# A minibinder against the cell shape determination protein CcmA

The starting design is a 93-residue minibinder that lies along exposed strand edges of its target, the bacterial cell shape determination protein CcmA. All structures and binding outcomes here are predictions, with no experimental measurements behind them.

Target sequence: MDRDDKIDSIIGKSTVINGDIKVDGATKIDGTVEGNITAKDSLIVGRDAVVKGTIVCKSAIIGGQVQGNVTAHEIVELQSGARVAGDIVCKGIIIKDGVFFEGNCRMSQKTKEKQEK

Starting design: GPPAIRLNKDKPEVQALPLSDGFLLLAVPYKNNEDEVTYILFNADVDAKKFSEKDLEELKKEIKKLIEEKNFKSPEEARKEIRKLVEEKEKQQ

Modelled complex:
Amino acid sequence: MDRDDKIDSIIGKSTVINGDIKVDGATKIDGTVEGNITAKDSLIVGRDAVVKGTIVCKSAIIGGQVQGNVTAHEIVELQSGARVAGDIVCKGIIIKDGVFFEGNCRMSQKTKEKQEK
Amino acid sequence: GPPAIRLNKDKPEVQALPLSDGFLLLAVPYKNNEDEVTYILFNADVDAKKFSEKDLEELKKEIKKLIEEKNFKSPEEARKEIRKLVEEKEKQQ
């Protein structure tokens, strides 16, 4: 079973985007993006990917380079080799061996019983 | 390999993890309340192999004390002072 079988959009390694990306679903980035990424579901930033700008998503698996801020409504995982410079907002974060991080991670929890966003 | 650090808001504490590349990854609770916690998260440019498990536990306590005593204006200022503390601790090894 391929992890990519539920991905709605894939940006390949040779692709460079200057601009914003909105995906109503799950997205994998293997290329370079300068701009803002909004994914309604999960986002995978591949090992060779470079994102400069902001990311908003449900959850993220980051294996490449992110320069800017990430807002995930759930969990962020930083895989070995990831480099993140900026701030992350999420409900929880997993940081693997071999990660470089420079910034802050803010975590909050909200429930439907108590408060809406 | 096993995960290096797992962070959430339930029990914020200083974490210091020697990484395989030789750096020391630090996660330091800077500001917390009932709804959120902010971690200062960065790699200290020190030789992590110079720190025993006992050294790391002492370092975590010193970092916690620094944060509690200094009342820094921003997490960026706190990170600079934490980095200095860790670098000084390395020299004492």

The binder pairs with the target's backbone along two stretches. In its N-terminal loop, Ile5 and Leu7 hydrogen-bond to target Ile95 and Ile93. In its third strand, Val37, Tyr39, Leu41 and Asn43 pair with target Met107, Cys105, Gly103 and Phe101, respectively.

Binder Leu7 and Tyr39 also rest against target Met107, while Leu41 meets target Ile95 and Phe101. Salt bridges join binder Glu36 to target Arg106, and Arg79 and Arg83 of the binder's second helix to target Glu102. Each variant is built on the working design, the best one up to that point.

## L7P/K9P/V37E

If L7P/K9P/V37E is made, binding is likely to be far poorer. Proline has no amide hydrogen to donate, and binder position 7 loses its backbone bond to target Ile93, along with its Met107 contact. Binder Pro9 keeps target Gln109 but gives up Ser108. Binder Glu37 stays paired with target Met107, although nearby Asp35 loses its bond to target Gln109. Disrupted backbone pairing is a plausible cause.

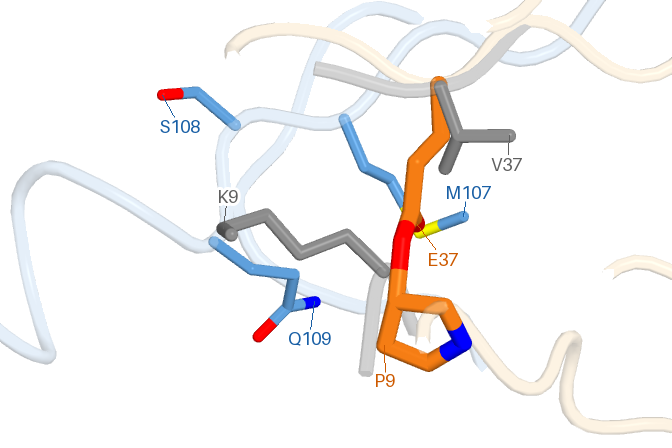
V37E and K9P beside target Met107, Ser108 and Gln109, with old side chains gray, new ones orange and target residues blue. Only one of the repeated predictions is pictured each time, with dashes for its possible hydrogen bonds; only those that persist from model to model count as bonds in the text.

## A4Q/L19Y/R79E

Introducing A4Q/L19Y/R79E sharply decreases predicted affinity, and the binder can no longer be placed reliably. Previously, binder Ala4 touched target Lys96, Leu19 skirted the target's Asp97–Val99 loop, and Arg79 paired with target Glu102. Glu79 would face a like charge, though its effect cannot be separated from the others.

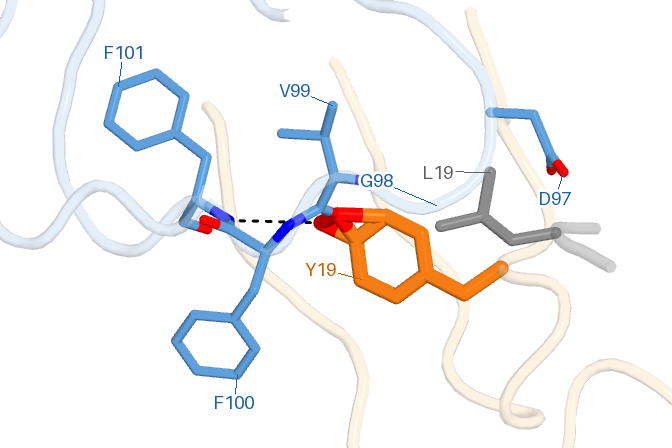
L19Y near target residues Asp97 to Phe101.

## A4P/K9V/L41I

Against the working design, A4P/K9V/L41I likely wins on binding. Binder Pro4 keeps the contact with target Lys96 and may stiffen the loop. Val9 trades target Ser108 for Met107, a suitable partner for a nonpolar side chain, while Ile41 preserves leucine's contacts. Binder Pro2 gains target Asp97, but Leu7 loses its backbone bond and Leu25 leaves target Ile95. No substitution can be credited alone, and all three are carried forward.

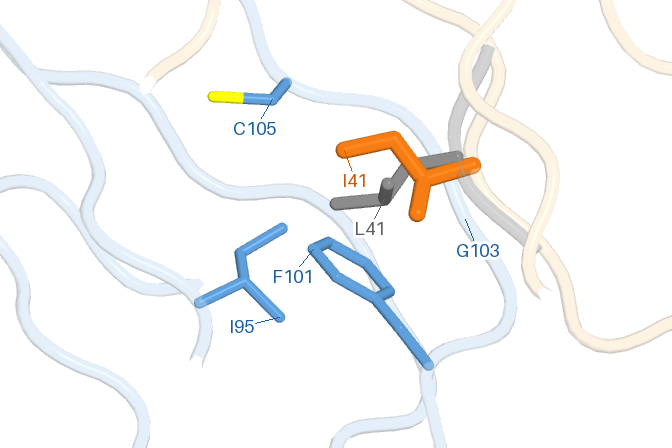
L41I among target Ile95, Phe101, Gly103 and Cys105.

## T38M/Y39I/R83F

The binder bearing T38M/Y39I/R83F is predicted to stick far worse than the working design. No dependable bound arrangement emerges. Binder Thr38 was peripheral, but Tyr39 lay against target Met107 and Arg83 formed a salt bridge with target Glu102. Removing that ring and that charge together may weaken two parts of the interface.

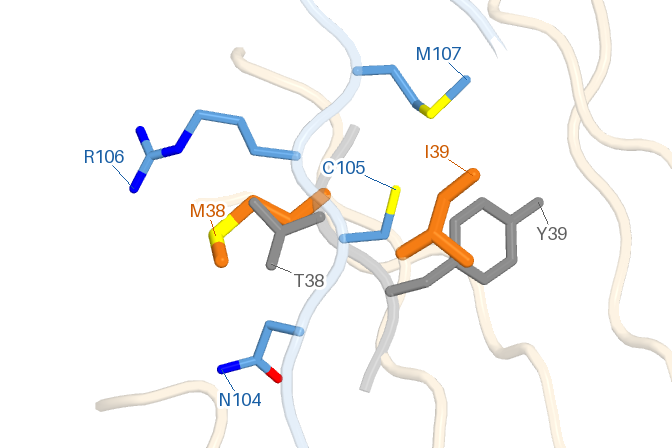
Y39I and T38M opposite target Asn104 to Met107.

## I5W/V9S/D10L

With I5W/V9S/D10L, binding is likely to be poorer. In the binder's loop, Trp5 keeps its backbone bond and adds packing against target Ile95. Ser9 still meets target Met107 and bonds through its backbone to Gln109, which binder Leu10 now also contacts. These apparent gains do not explain the decline.

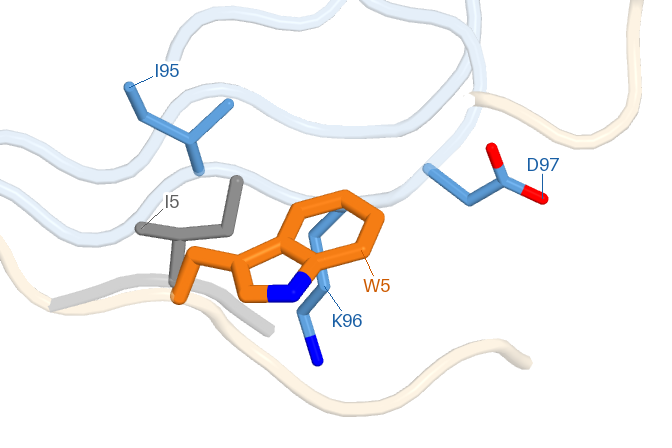
I5W alongside target Ile95, Lys96 and Asp97.

## Y39N/I40Q/R83Y

Introducing Y39N/I40Q/R83Y greatly lowers computed affinity and leaves the binder's position uncertain. Binder Ile40 had only grazed the target, whereas the Tyr39 ring at target Met107 and the Arg83 charge at target Glu102 are again removed. Two small or flexible polar residues may also support the third strand less well.

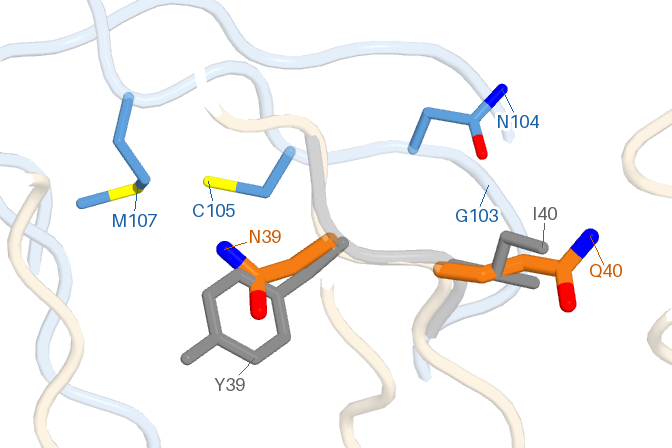
Y39N and I40Q facing target Gly103, Asn104, Cys105 and Met107.

## P2Q/L19P/E36R

Against the working design, P2Q/L19P/E36R likely loses heavily on binding. The modelled complex is too uncertain to supply new contacts. Binder Pro2 had touched target Asp97, and Glu36 had paired with target Arg106. Arginine at 36 would turn attraction into repulsion, and Pro19 could distort the binder's first strand.

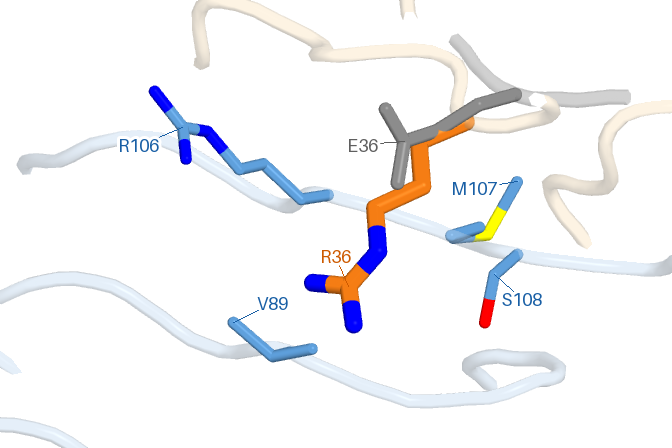
E36R near target Arg106, Met107 and Ser108.

## P4Y/S20H/T38Q

The binder bearing P4Y/S20H/T38Q is expected to hold the target far less well than the working design. Binder Tyr4 still meets target Lys96, and Gln38 remains marginal. His20 keeps a backbone bond to target Asp97 but replaces serine's side-chain hydrogen bond with simple packing. That may matter, though backbone bonds appear elsewhere and the size of the drop is unexplained.

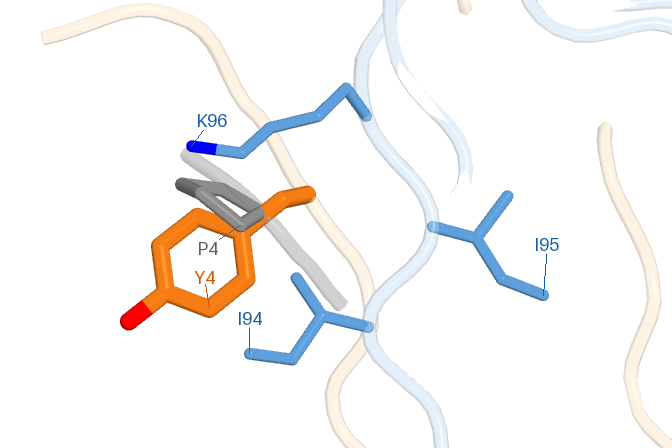
P4Y beside target Ile94, Ile95 and Lys96.

## L7M/I40N/R79Y

If L7M/I40N/R79Y is made, binding is likely to be much weaker. Binder Met7 restores the backbone bond to target Ile93 and exchanges Met107 for Ile95, while Asn40 gains hydrogen bonds to target Gly103 and Asn104. However, binder Tyr79 offers target Glu102 only a hydrogen bond, and the Arg83 salt bridge also disappears. Losing both charge pairs may outweigh the gains.

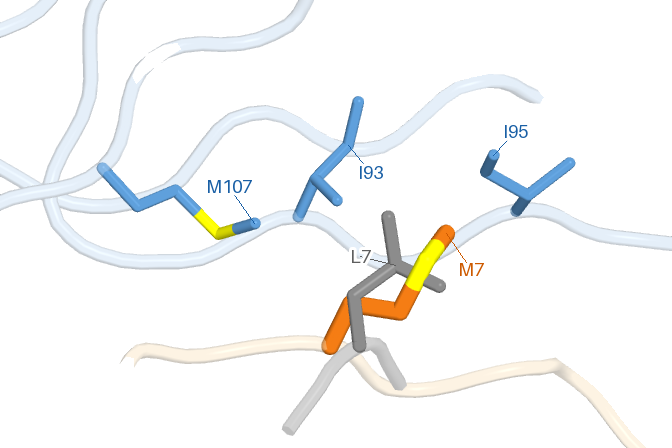
L7M among target Ile93, Ile95 and Met107.

## Y39P/I41V/N43D

Introducing Y39P/I41V/N43D steeply reduces predicted affinity, with no trustworthy placement of the binder. All three lie in its third strand. Pro39 cannot donate a backbone hydrogen bond to target Cys105, Val41 offers less bulk to target Ile95 and Phe101, and Asp43 lacks the amide that bonded to the target's backbone. Any of these could contribute.

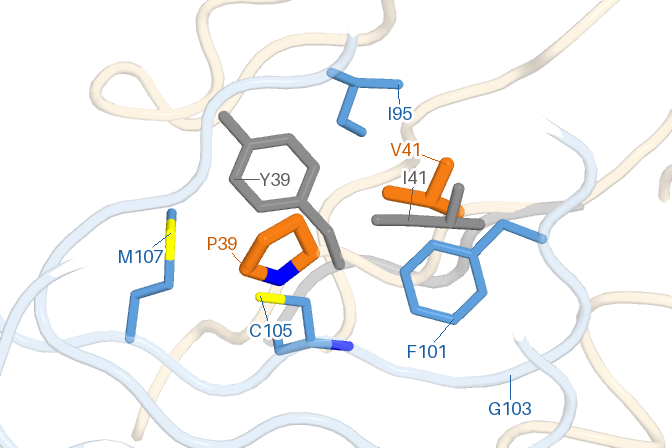
I41V and Y39P, with the variant laid onto the earlier design's pose, near target Ile95, Phe101, Cys105 and Met107.

## P4W/V9Q/D21Y

Against the working design, P4W/V9Q/D21Y likely loses on binding. Binder Trp4 and Gln9 retain their predecessors' partners, and Gln9 adds a bond to the backbone of target Ser108. Binder Tyr21, also in a loop, settles against target Gly98. Although binder Pro2 leaves target Asp97, the contacts give no clear reason for the result.

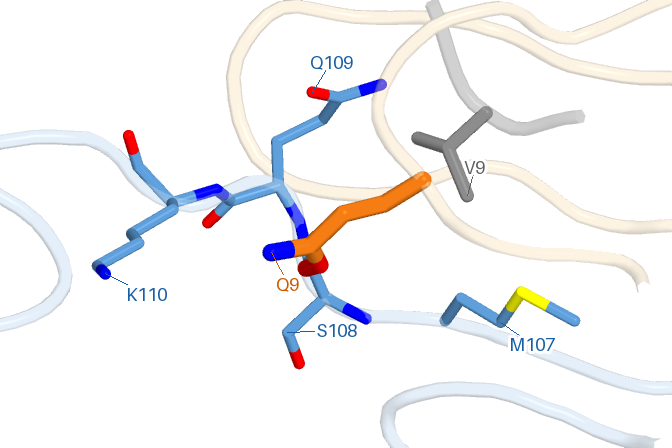
V9Q beside target Met107 to Lys110.

## P4Q/V9W/D35S

The binder bearing P4Q/V9W/D35S is predicted to stick worse than the working design. Binder Gln4 adds a hydrogen bond to target Lys96, Trp9 spreads across target Met107 to Gln109, and Ser35 exchanges contact with target Lys110 for a backbone bond to Gln109. As in the preceding variant, new contacts accompany a decline, suggesting that Pro4, Val9 or both suit the binder loop's shape.

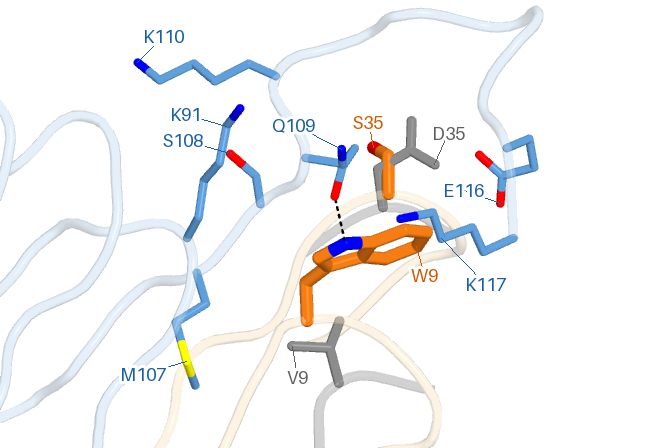
V9W and D35S near target Met107, Ser108, Gln109 and Lys110.

## P2R/L19Q/F23R

If P2R/L19Q/F23R is made, binding is likely to be better. Where binder Pro2 simply touched target Asp97, Arg2 also bonds to it and to the backbone of Ile95 and Lys96. Binder Gln19 turns a glancing contact into hydrogen bonds with the backbone of target Gly98 and Val99. Such long polar side chains plausibly suit this loop's exposed peptide groups.

Binder Arg23 only brushes target Phe100, while Leu7 regains its bond to target Ile93 and reaches Ile95. The three substitutions enter the working design together, their separate shares unknown.

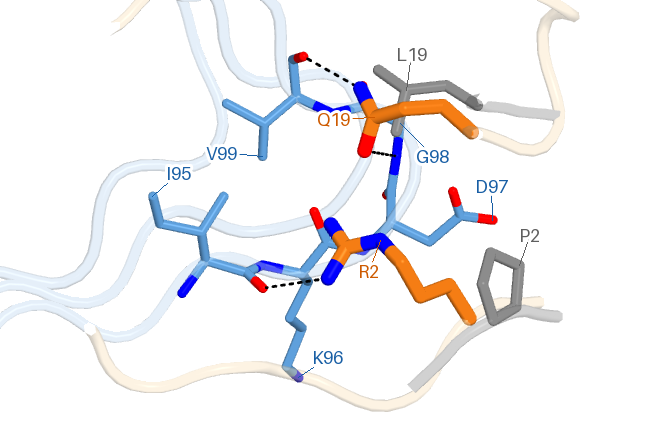
L19Q and P2R around target Ile95 to Val99.

## R6Y/P12G/T38E

Introducing R6Y/P12G/T38E greatly decreases modelled affinity. Binder Tyr6 extends beyond target Ile94 to Ile75, Gly92 and Ile93, and Glu38 closes on target Asn104 and Arg106. Meanwhile, binder Leu7 and Val9 lose target Ile95 and Met107, respectively. That lost packing may be responsible, as may added flexibility at binder Gly12, away from the interface.

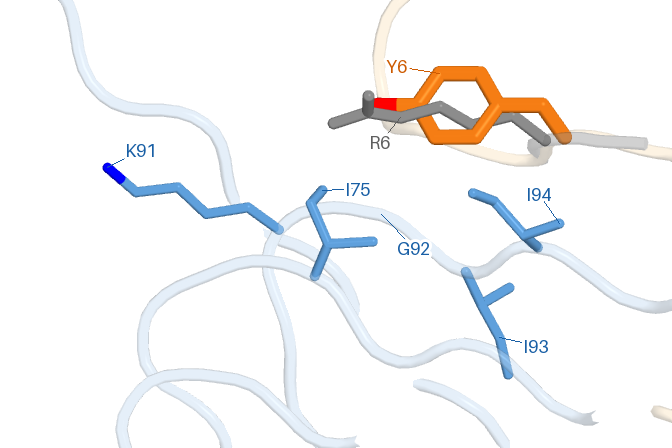
R6Y against target Ile75, Gly92, Ile93 and Ile94.

## R2G/P4V/Y30W

Against the working design, R2G/P4V/Y30W likely loses on binding by a wide margin. Binder Gly2 gives up arginine's hydrogen bonds, Val4 scarcely reaches target Lys96, and position 30 stays off the interface. Binder Gln19 also loses its bond to target Val99, and Leu7 and Val9 shed nonpolar contacts. The hold on this region appears looser, although binder Pro3 picks up target Asp97.

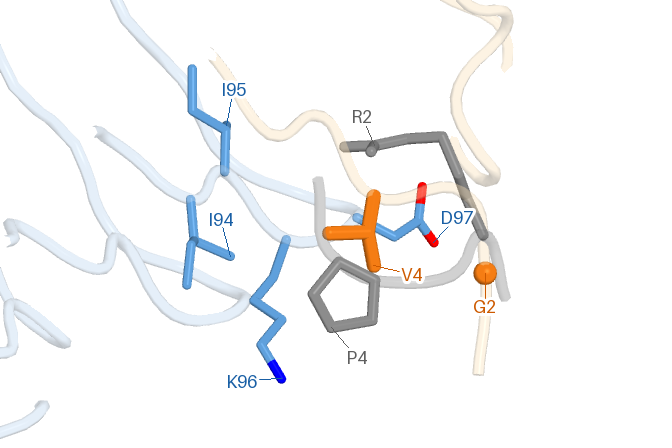
P4V and R2G alongside target Ile94 to Asp97.

## I5G/D35E/R79K

The binder bearing I5G/D35E/R79K is expected to stick far worse than the working design. Binder Gly5 and Glu35 keep their backbone bonds to target Ile95 and Gln109, and Lys79 keeps the salt bridge to target Glu102, so these sites explain little. Elsewhere, binder Pro4 leaves target Lys96 and Asn43 loses backbone pairing with target Phe101. Glycine may make the N-terminal loop too mobile.

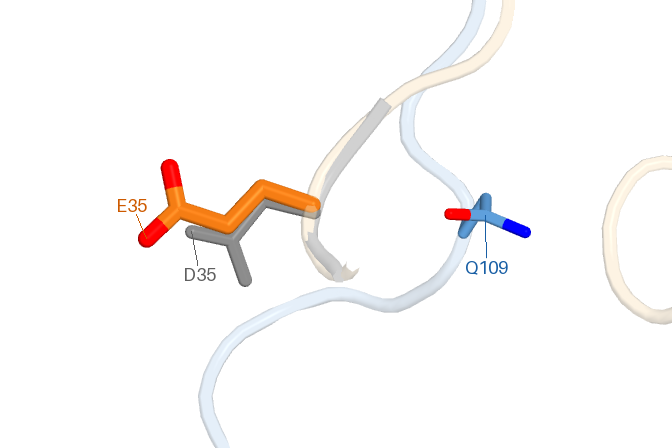
D35E next to target Gln109.

## L7M/I41W/R83Y

With L7M/I41W/R83Y, binding is likely to be far poorer. Binder Trp41 reaches beyond target Phe101 to Ile95 and Cys105, but Met7 retains only its backbone bond and none of leucine's packing. Binder Tyr83 makes no lasting contact, and Arg79 also loses its salt bridge. Leaving target Glu102 without either charged partner is again a possible cost.

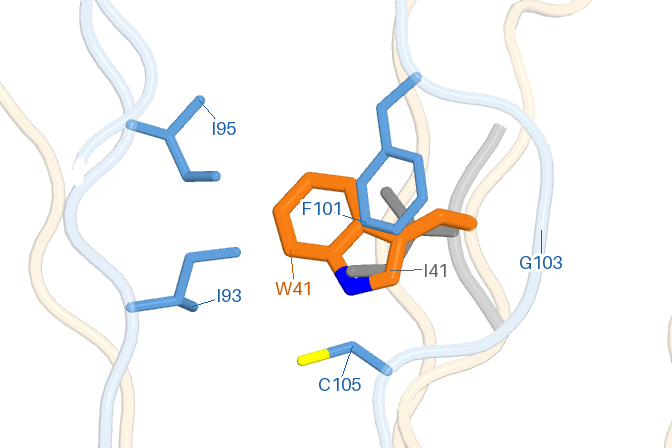
I41W among target Ile93, Ile95, Phe101 and Cys105.

## S20N/N32L/N43G

Introducing S20N/N32L/N43G sharply lowers predicted affinity. Binder Asn20 preserves the bonds to target Asp97, and position 32 remains outside the interface. Gly43, however, loses asparagine's hydrogen bonds to target Val99 and Phe101 and its packing against Phe100. Release of this end of the third strand is the most evident explanation, though it is not tested alone.

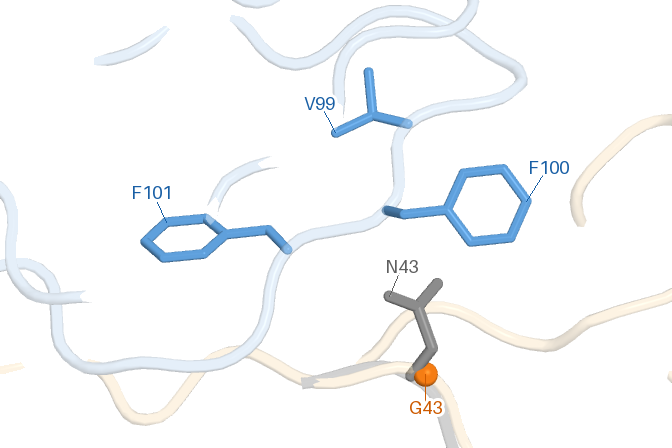
N43G opposite target Val99, Phe100 and Phe101.

## The final design

The best design combines A4P/K9V/L41I with P2R/L19Q/F23R. It is predicted to bind far better than the starting design, and its interface is modelled with confidence.

Final sequence: GRPPIRLNVDKPEVQALPQSDGRLLLAVPYKNNEDEVTYIIFNADVDAKKFSEKDLEELKKEIKKLIEEKNFKSPEEARKEIRKLVEEKEKQQ

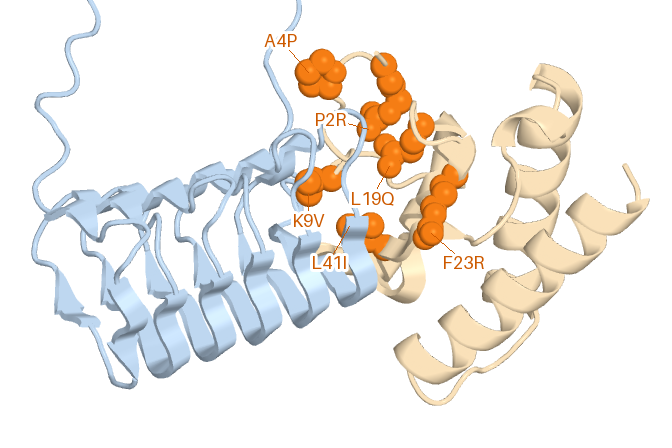
The whole final complex, with the target pale blue, the binder pale orange and side chains that differ from the start as orange spheres.

## What CcmA wants from a binder

The predictions favor backbone pairing along both target edges, through binder positions 5 and 7 on one side and 35, 37, 39, 41 and 43 on the other. Moderately sized nonpolar side chains at binder 7, 9, 37 and 41, with an aromatic ring at 39, cover target Ile93, Ile95, Phe101 and Met107. Proline is favored at binder position 4.

Around this core, the favored design offers hydrogen-bond donors to the target's Lys96–Val99 loop through Arg2, Gln19, Ser20 and Asn43. It also matches charges, setting binder Glu36 against target Arg106, and binder Arg79 and Arg83 against target Glu102.

Because the substitutions come in groups, these preferences are inferences. The predictions argue against proline at backbone-pairing positions, glycine at binder 2, 5 or 43, and reversing or removing the paired charges. They also give little reason to add bulk for its own sake, since several variants whose larger residues touch more of the target are predicted to bind worse.